Scientist: An arginine on a helix of our target, a MarR-family DNA-binding transcriptional regulator from Actinomycetes, meets both the first and third helices of a 66-residue minibinder.

The target is: MTNSSAGTEVPQTDLPTTAGDAPAPRQEGAWSRSATPEHREKDAALQAWRAYFEATALLQDRAERHLKEQVNLSLGDYNVLLLLSEAPGHRLRMGQLASQMVFSPSRLTYQVKTLEARGLVTRQPCSDDRRGSEAELTDAGRRVFRKAAAVHTRQVRQDFLDQLNEHETETLLQVFSRLGRSLEDTGS

The starting binder is: SMTRKEALEQFMDLVENKAGLDEEVKQQARQFFAEAVDAHKAAGTLDMDDVIDHAADAIEEYIASR

Here is the predicted structure of the unmutated complex.
Amino acid sequence: MTNSSAGTEVPQTDLPTTAGDAPAPRQEGAWSRSATPEHREKDAALQAWRAYFEATALLQDRAERHLKEQVNLSLGDYNVLLLLSEAPGHRLRMGQLASQMVFSPSRLTYQVKTLEARGLVTRQPCSDDRRGSEAELTDAGRRVFRKAAAVHTRQVRQDFLDQLNEHETETLLQVFSRLGRSLEDTGS
Amino acid sequence: SMTRKEALEQFMDLVENKAGLDEEVKQQARQFFAEAVDAHKAAGTLDMDDVIDHAADAIEEYIASR
Repeated sequence: MTNSSAGTEVPQTDLPTTAGDAPAPRQEGAWSRSATPEHREKDAALQAWRAYFEATALLQDRAERHLKEQVNLSLGDYNVLLLLSEAPGHRLRMGQLASQMVFSPSRLTYQVKTLEARGLVTRQPCSDDRRGSEAELTDAGRRVFRKAAAVHTRQVRQDFLDQLNEHETETLLQVFSRLGRSLEDTGS
Repeated sequence: SMTRKEALEQFMDLVENKAGLDEEVKQQARQFFAEAVDAHKAAGTLDMDDVIDHAADAIEEYIASR
């Protein structure tokens, strides 16, 4: 169990949104074909994709707003603090941190610099390679993270977990675990 | 600032973040929170943020030792 599951950012892509835009059947004289089991399944799958995309965007937006209001953190900042808090000694090499980020690590150096400016993280040269650096959570960072974790966990419970029954939860776990494994395999 | 009830709620949300719905951990966490409140009362200043950090240190150590 981690709060990182609520931090999924859906890329801002030009994915077609066809659920509401799908015209009446495109096949000439094929009203019965548009009603076929195969066509209904494809329509439902595209509708599920749109619902997923829109709902996760709303969940992410709400999580971002709550973290900003209560602890002045972005979701990306929260993810950095979470990873550091879970690491032995509350520290990770910058490369390790980048590899474990749920979000794209392209902004990681900026995020860490911002957190360092707030006194929540420090950076030190690595003892075995002074060209590498290691980020470490400060005592103030631990306090901020604990408050952030409580805020975020409550919001995830209220907005997501409490909205699902046991069957829906099991189905989501199965589906997204499988999709996650598939994406990791093709992204290597 | 925070009431005792609000502080306990915030602390238990943190516990859920760390250990989910493990009832043994949740029961121990409530005990540590009550002990932290008593310790800070005895010290003459009661600040719920400090109580939460005290209890958080204790529960994190408990979880790590299991």

Colleague: That is Arg146, in a basic stretch that includes the target's Arg142, Arg143, Arg154 and Arg157. Every structure here, and every gain, loss or unchanged result, is a computational estimate rather than a measurement.

Scientist: Does changing the binder's Asp53 to Asn leave its affinity intact?

Colleague: Predicted affinity actually increases. On the third helix, the aspartate forms salt bridges with the target's Arg143 and Arg146. Asparagine still rests against Arg143 and hydrogen-bonds to Arg146. These contacts don't explain why losing the charge helps, but Asn53 is carried forward.

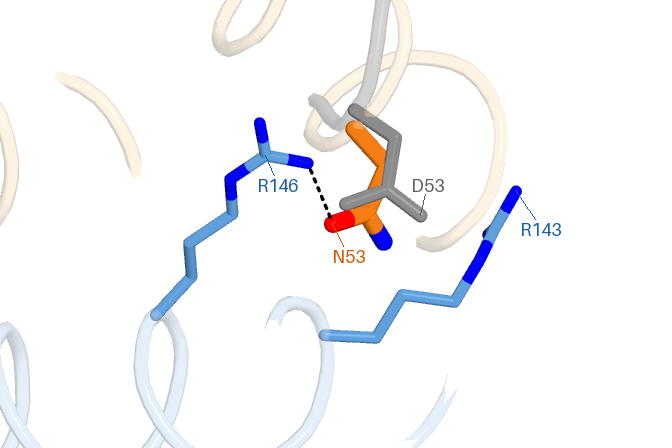
Asp53 to Asn, with the old side chain gray, the new one orange, and the target's Arg143 and Arg146 blue. The close-ups each come from a single predicted structure, whose polar contacts are dashed; the text goes by what most predictions agree on, which may be fewer bonds.

Scientist: True or false: compared with the best design so far, Glu60 to Phe changes binding very little.

Colleague: False; predicted binding deteriorates sharply. Glu60, further along the third helix, pairs with the target's Arg142 and Arg146. With phenylalanine, no reliable complex emerges, probably because a bulky, uncharged ring cannot replace those salt bridges. Glu60 stays.

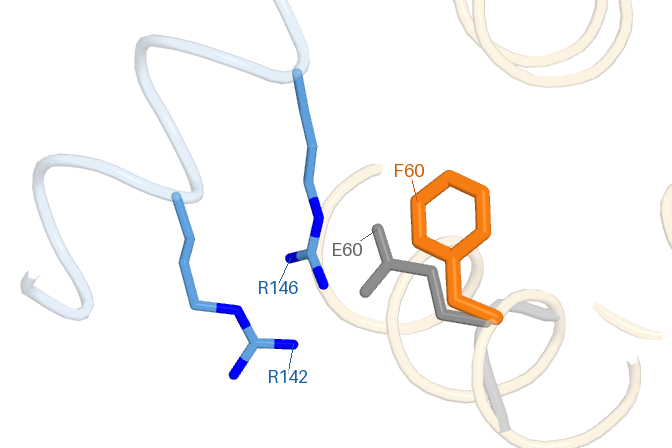
Glu60 to Phe, overlaid on the earlier design's pose beside the target's Arg142 and Arg146.

Scientist: If the binder's Gln10 were changed to Phe, would binding suffer?

Colleague: Yes, it is predicted to suffer badly. Gln10, on the first helix, only grazes the target's Lys147 and Ala150. The variant cannot be placed with confidence, and such slight original contacts don't explain why. Gln10 remains.

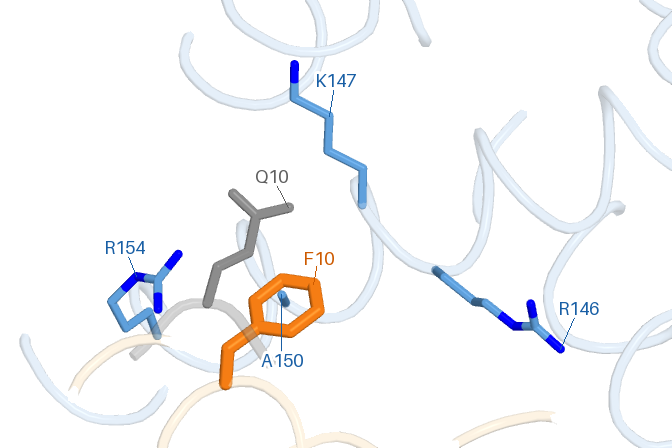
Gln10 to Phe, with the target's Arg146, Lys147, Ala150 and Arg154.

Scientist: Does affinity survive changing the binder's Glu60 to Gln?

Colleague: No, computed affinity drops steeply, and the binding arrangement becomes uncertain. Glutamine is about the size of glutamate but cannot form salt bridges with the target's Arg142 and Arg146, which suggests that the charge matters here. The change is dropped.

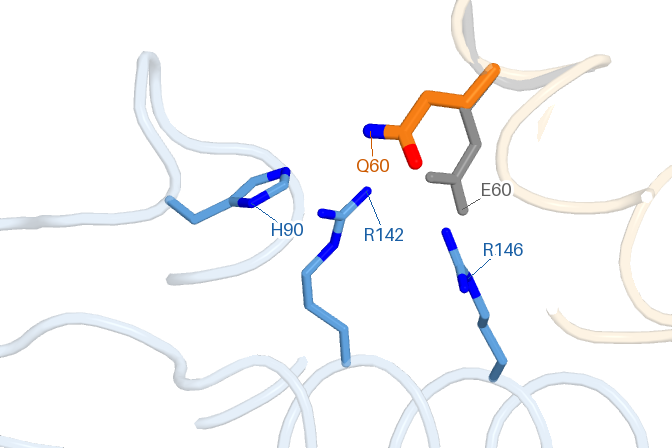
Glu60 to Gln, overlaid on the earlier design's pose with the target's His90, Arg142 and Arg146.

Scientist: True or false: Leu14 to Gln in the binder makes little difference.

Colleague: False; modelled binding is far weaker. Leu14 reaches from the first helix to lie against the target's Arg146. Glutamine yields no dependable placement, perhaps because a polar amide is a poor substitute for that hydrophobic surface. It is not kept.

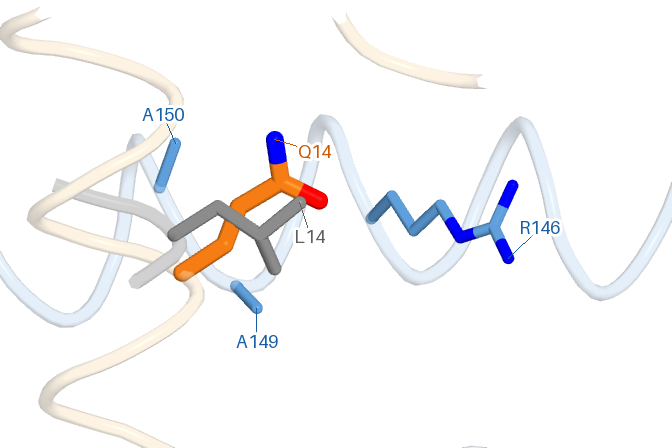
Leu14 to Gln, with the target's Arg146, Ala149 and Ala150.

Scientist: Would binding suffer on changing the binder's Asn17 to Tyr?

Colleague: No, it is expected to improve. In the best design so far, this first-helix asparagine touches the target's Ala149 and hydrogen-bonds to Thr153. Tyrosine keeps the Ala149 contact, adds packing against Phe145, and hydrogen-bonds to Glu86 instead. Its ring and more distant hydroxyl seem to suit this partly nonpolar patch. Tyr17 joins Asn53.

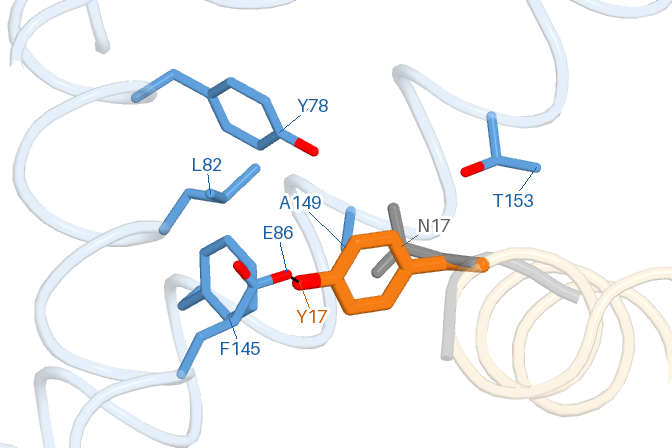
Asn17 to Tyr, with the target's Tyr78, Leu82, Glu86, Phe145, Ala149 and Thr153.

Scientist: Does Asp13 to Phe leave the binder's affinity intact?

Colleague: No, predicted affinity falls a long way. Asp13, on the first helix, lies against the target's Ala150 and Arg154 and forms salt bridges with Arg154 and Arg157. Phenylalanine touches all of these plus Thr153, and the binder's Tyr17 gains contact with the target's Leu82. Extra packing apparently cannot repay the lost charge pairing, so Asp13 stays.

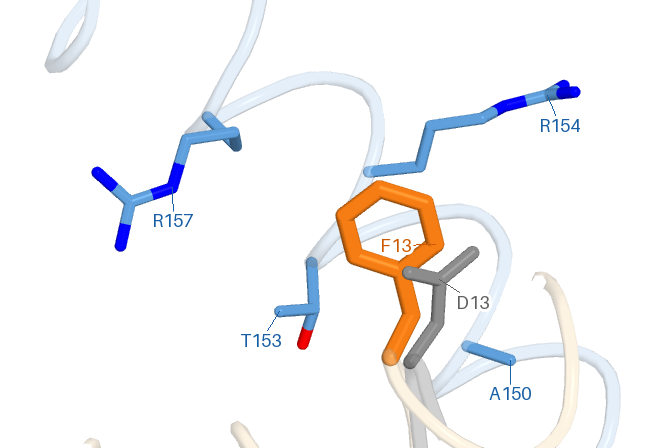
Asp13 to Phe, with the target's Ala150, Thr153, Arg154 and Arg157.

Scientist: True or false: the binder's Gln10 to Asp hardly affects binding.

Colleague: False; binding weakens in the prediction. Where glutamine brushes the target's Lys147 and Ala150, aspartate forms a salt bridge with Arg154. That looks favorable, so the contacts don't account for the loss. Aspartate's low preference for helices may contribute. Gln10 is retained.

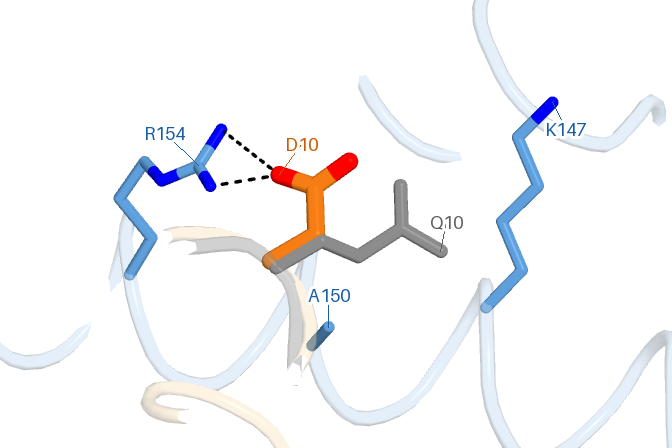
Gln10 to Asp, with the target's Lys147, Ala150 and Arg154.

Scientist: If the binder's Ala56 were changed to Met, would binding suffer?

Colleague: Yes, a large loss is predicted. Ala56, on the third helix, sits against the target's Arg146. Methionine leaves the complex without a convincing arrangement, possibly because its longer side chain crowds that arginine. Alanine stays.

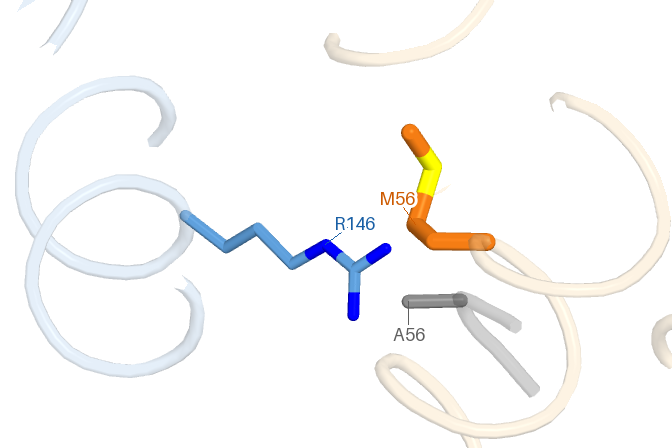
Ala56 to Met, with the target's Arg146.

Scientist: Is affinity preserved on changing the binder's Asp13 to Thr?

Colleague: No, modelled affinity drops greatly. Threonine touches the target's Ala150, Thr153 and Arg154, but the salt bridges to Arg154 and Arg157 disappear. The binder's Glu16 also loses its packing against the target's Thr153. The missing charge is again the likely cause, and the change is set aside.

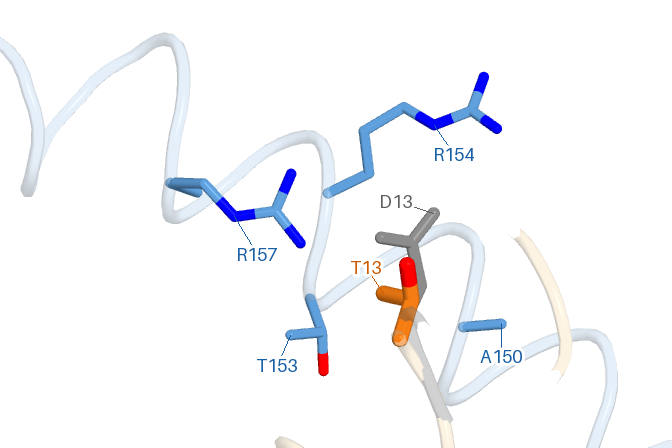
Asp13 to Thr, with the target's Ala150, Thr153, Arg154 and Arg157.

Scientist: True or false: Leu14 to Ile in the binder changes binding very little.

Colleague: False; computed binding deteriorates. Both side chains meet the target's Arg146, so the contacts offer no clear reason. Isoleucine branches nearer the backbone and may fit this helical position less comfortably. It is not adopted.

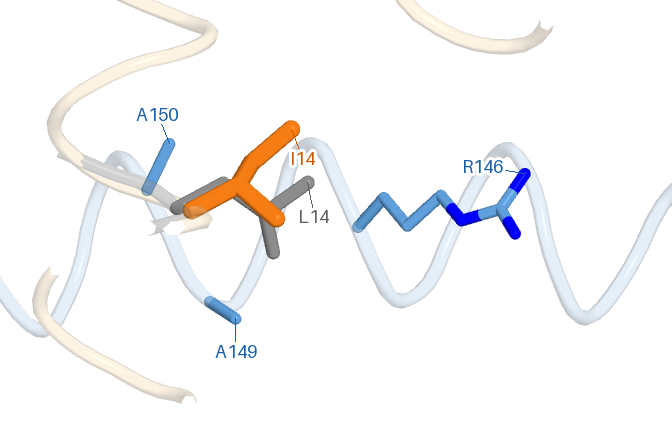
Leu14 to Ile, with the target's Arg146, Ala149 and Ala150.

Scientist: Would changing the binder's Asp13 to Pro hurt binding?

Colleague: Yes, severely, according to the prediction. Proline contacts the target's Ala150, Thr153 and Arg154 but gives up aspartate's salt bridges. Lacking a backbone amide hydrogen, it may also disturb the first helix. Asp13 remains.

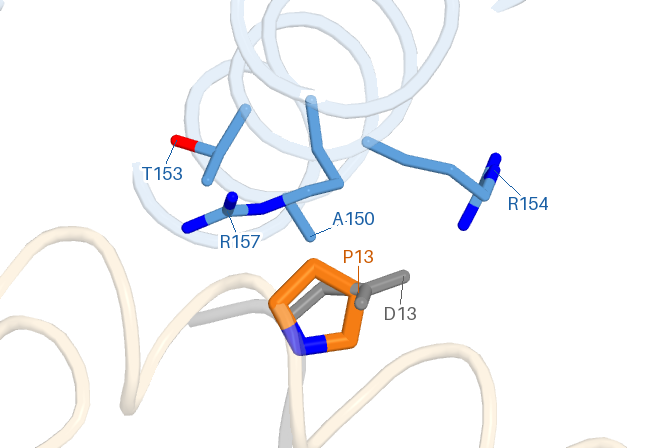
Asp13 to Pro, with the target's Ala150, Thr153, Arg154 and Arg157.

Scientist: Does the binder keep its affinity with Leu14 to Lys?

Colleague: No, expected affinity plunges, and no trustworthy bound structure results. Lysine would put a positive charge where leucine meets the target's Arg146, so repulsion is a plausible reason. The best design so far is unchanged.

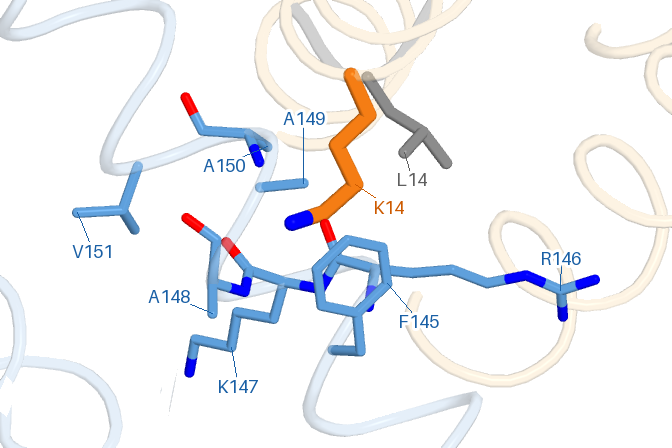
Leu14 to Lys, overlaid on the earlier design's pose along the target's Phe145 through Val151.

Scientist: True or false: the binder's Glu60 to Asp has little effect.

Colleague: True; predicted binding is about the same. The shorter acid keeps the salt bridge to the target's Arg146 and loses the one to Arg142, while the binder's Lys18 comes near the like-charged Arg146. Given the phenylalanine and glutamine results, an acid that reaches Arg146 appears to be what counts. With no clear gain, Glu60 stays.

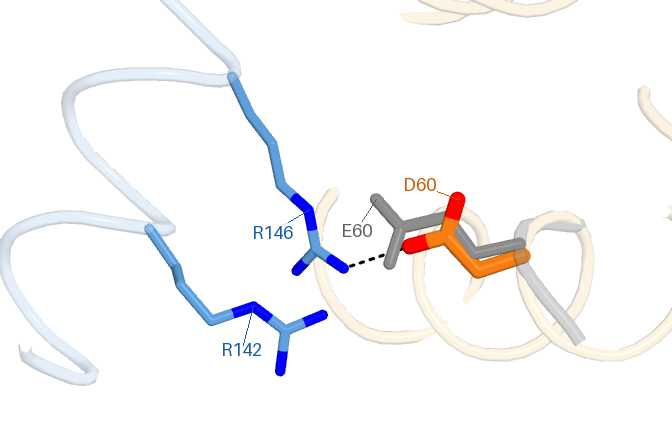
Glu60 to Asp, with the target's Arg142 and Arg146.

Scientist: If the binder's Leu14 were changed to Tyr, would binding suffer?

Colleague: No, modelled binding actually improves. Tyrosine maintains leucine's contact with the target's Arg146 and extends to Ala149, while the binder's Tyr17 now meets the target's Leu82. Aromatic rings can lie favorably against arginine, and that or the broader packing may explain the gain. Tyr14 becomes part of the best design so far.

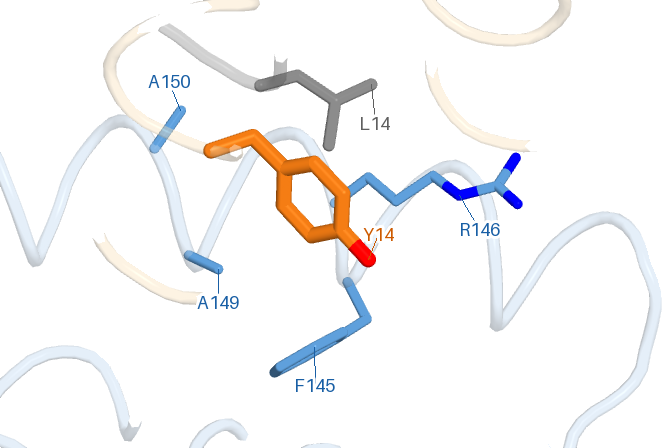
Leu14 to Tyr, with the target's Phe145, Arg146, Ala149 and Ala150.

Scientist: Does Leu21 to Thr leave the binder's affinity intact?

Colleague: Yes, predicted affinity is essentially unchanged. The position lies in a binder loop, and neither side chain makes lasting contact with the target, which probably explains the indifference. Leu21 is kept.

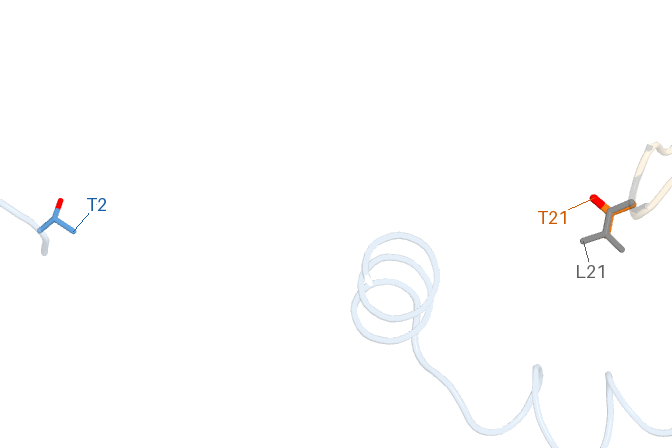
Leu21 to Thr, with the target's Thr2.

Scientist: Which design ranks highest overall?

Colleague: The one combining Leu14 to Tyr, Asn17 to Tyr and Asp53 to Asn. It is predicted to bind far better than the start, and its interface is modelled with confidence.

Its sequence is: SMTRKEALEQFMDYVEYKAGLDEEVKQQARQFFAEAVDAHKAAGTLDMDDVINHAADAIEEYIASR

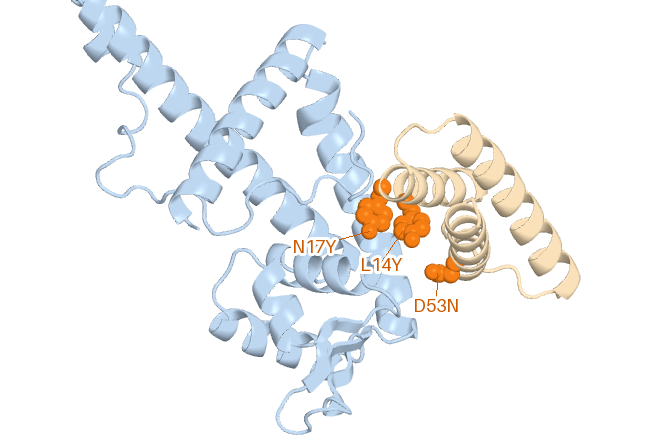
The whole final complex, with the target pale blue, the binder pale orange, and the side chains that differ from the start as orange spheres.

Scientist: So what does this target want from a binder?

Colleague: The predictions favor well-placed acids flanking an aromatic patch. On the first helix, Asp13 pairs with the target's Arg154 and Arg157. On the third, position 60 needs an acid, glutamate or aspartate, that reaches the target's Arg146. The binder's Glu9, Glu16, Asp50 and Asp57 also form salt bridges, though no variant tests them.

Between those charged regions, tyrosine is favored at binder position 14, against the target's Arg146 and Ala149, and at position 17, against the target's Leu82, Phe145 and Ala149 with a hydrogen bond to Glu86. A small alanine suits binder position 56.

The predictions argue against removing the charge at binder positions 13 or 60, adding bulk at 10 or 56, or putting glutamine, lysine or isoleucine at 14. Nor do they favor acid everywhere: even facing this arginine-rich surface, the binder's neutral Gln10 and Asn53 both rank above aspartate.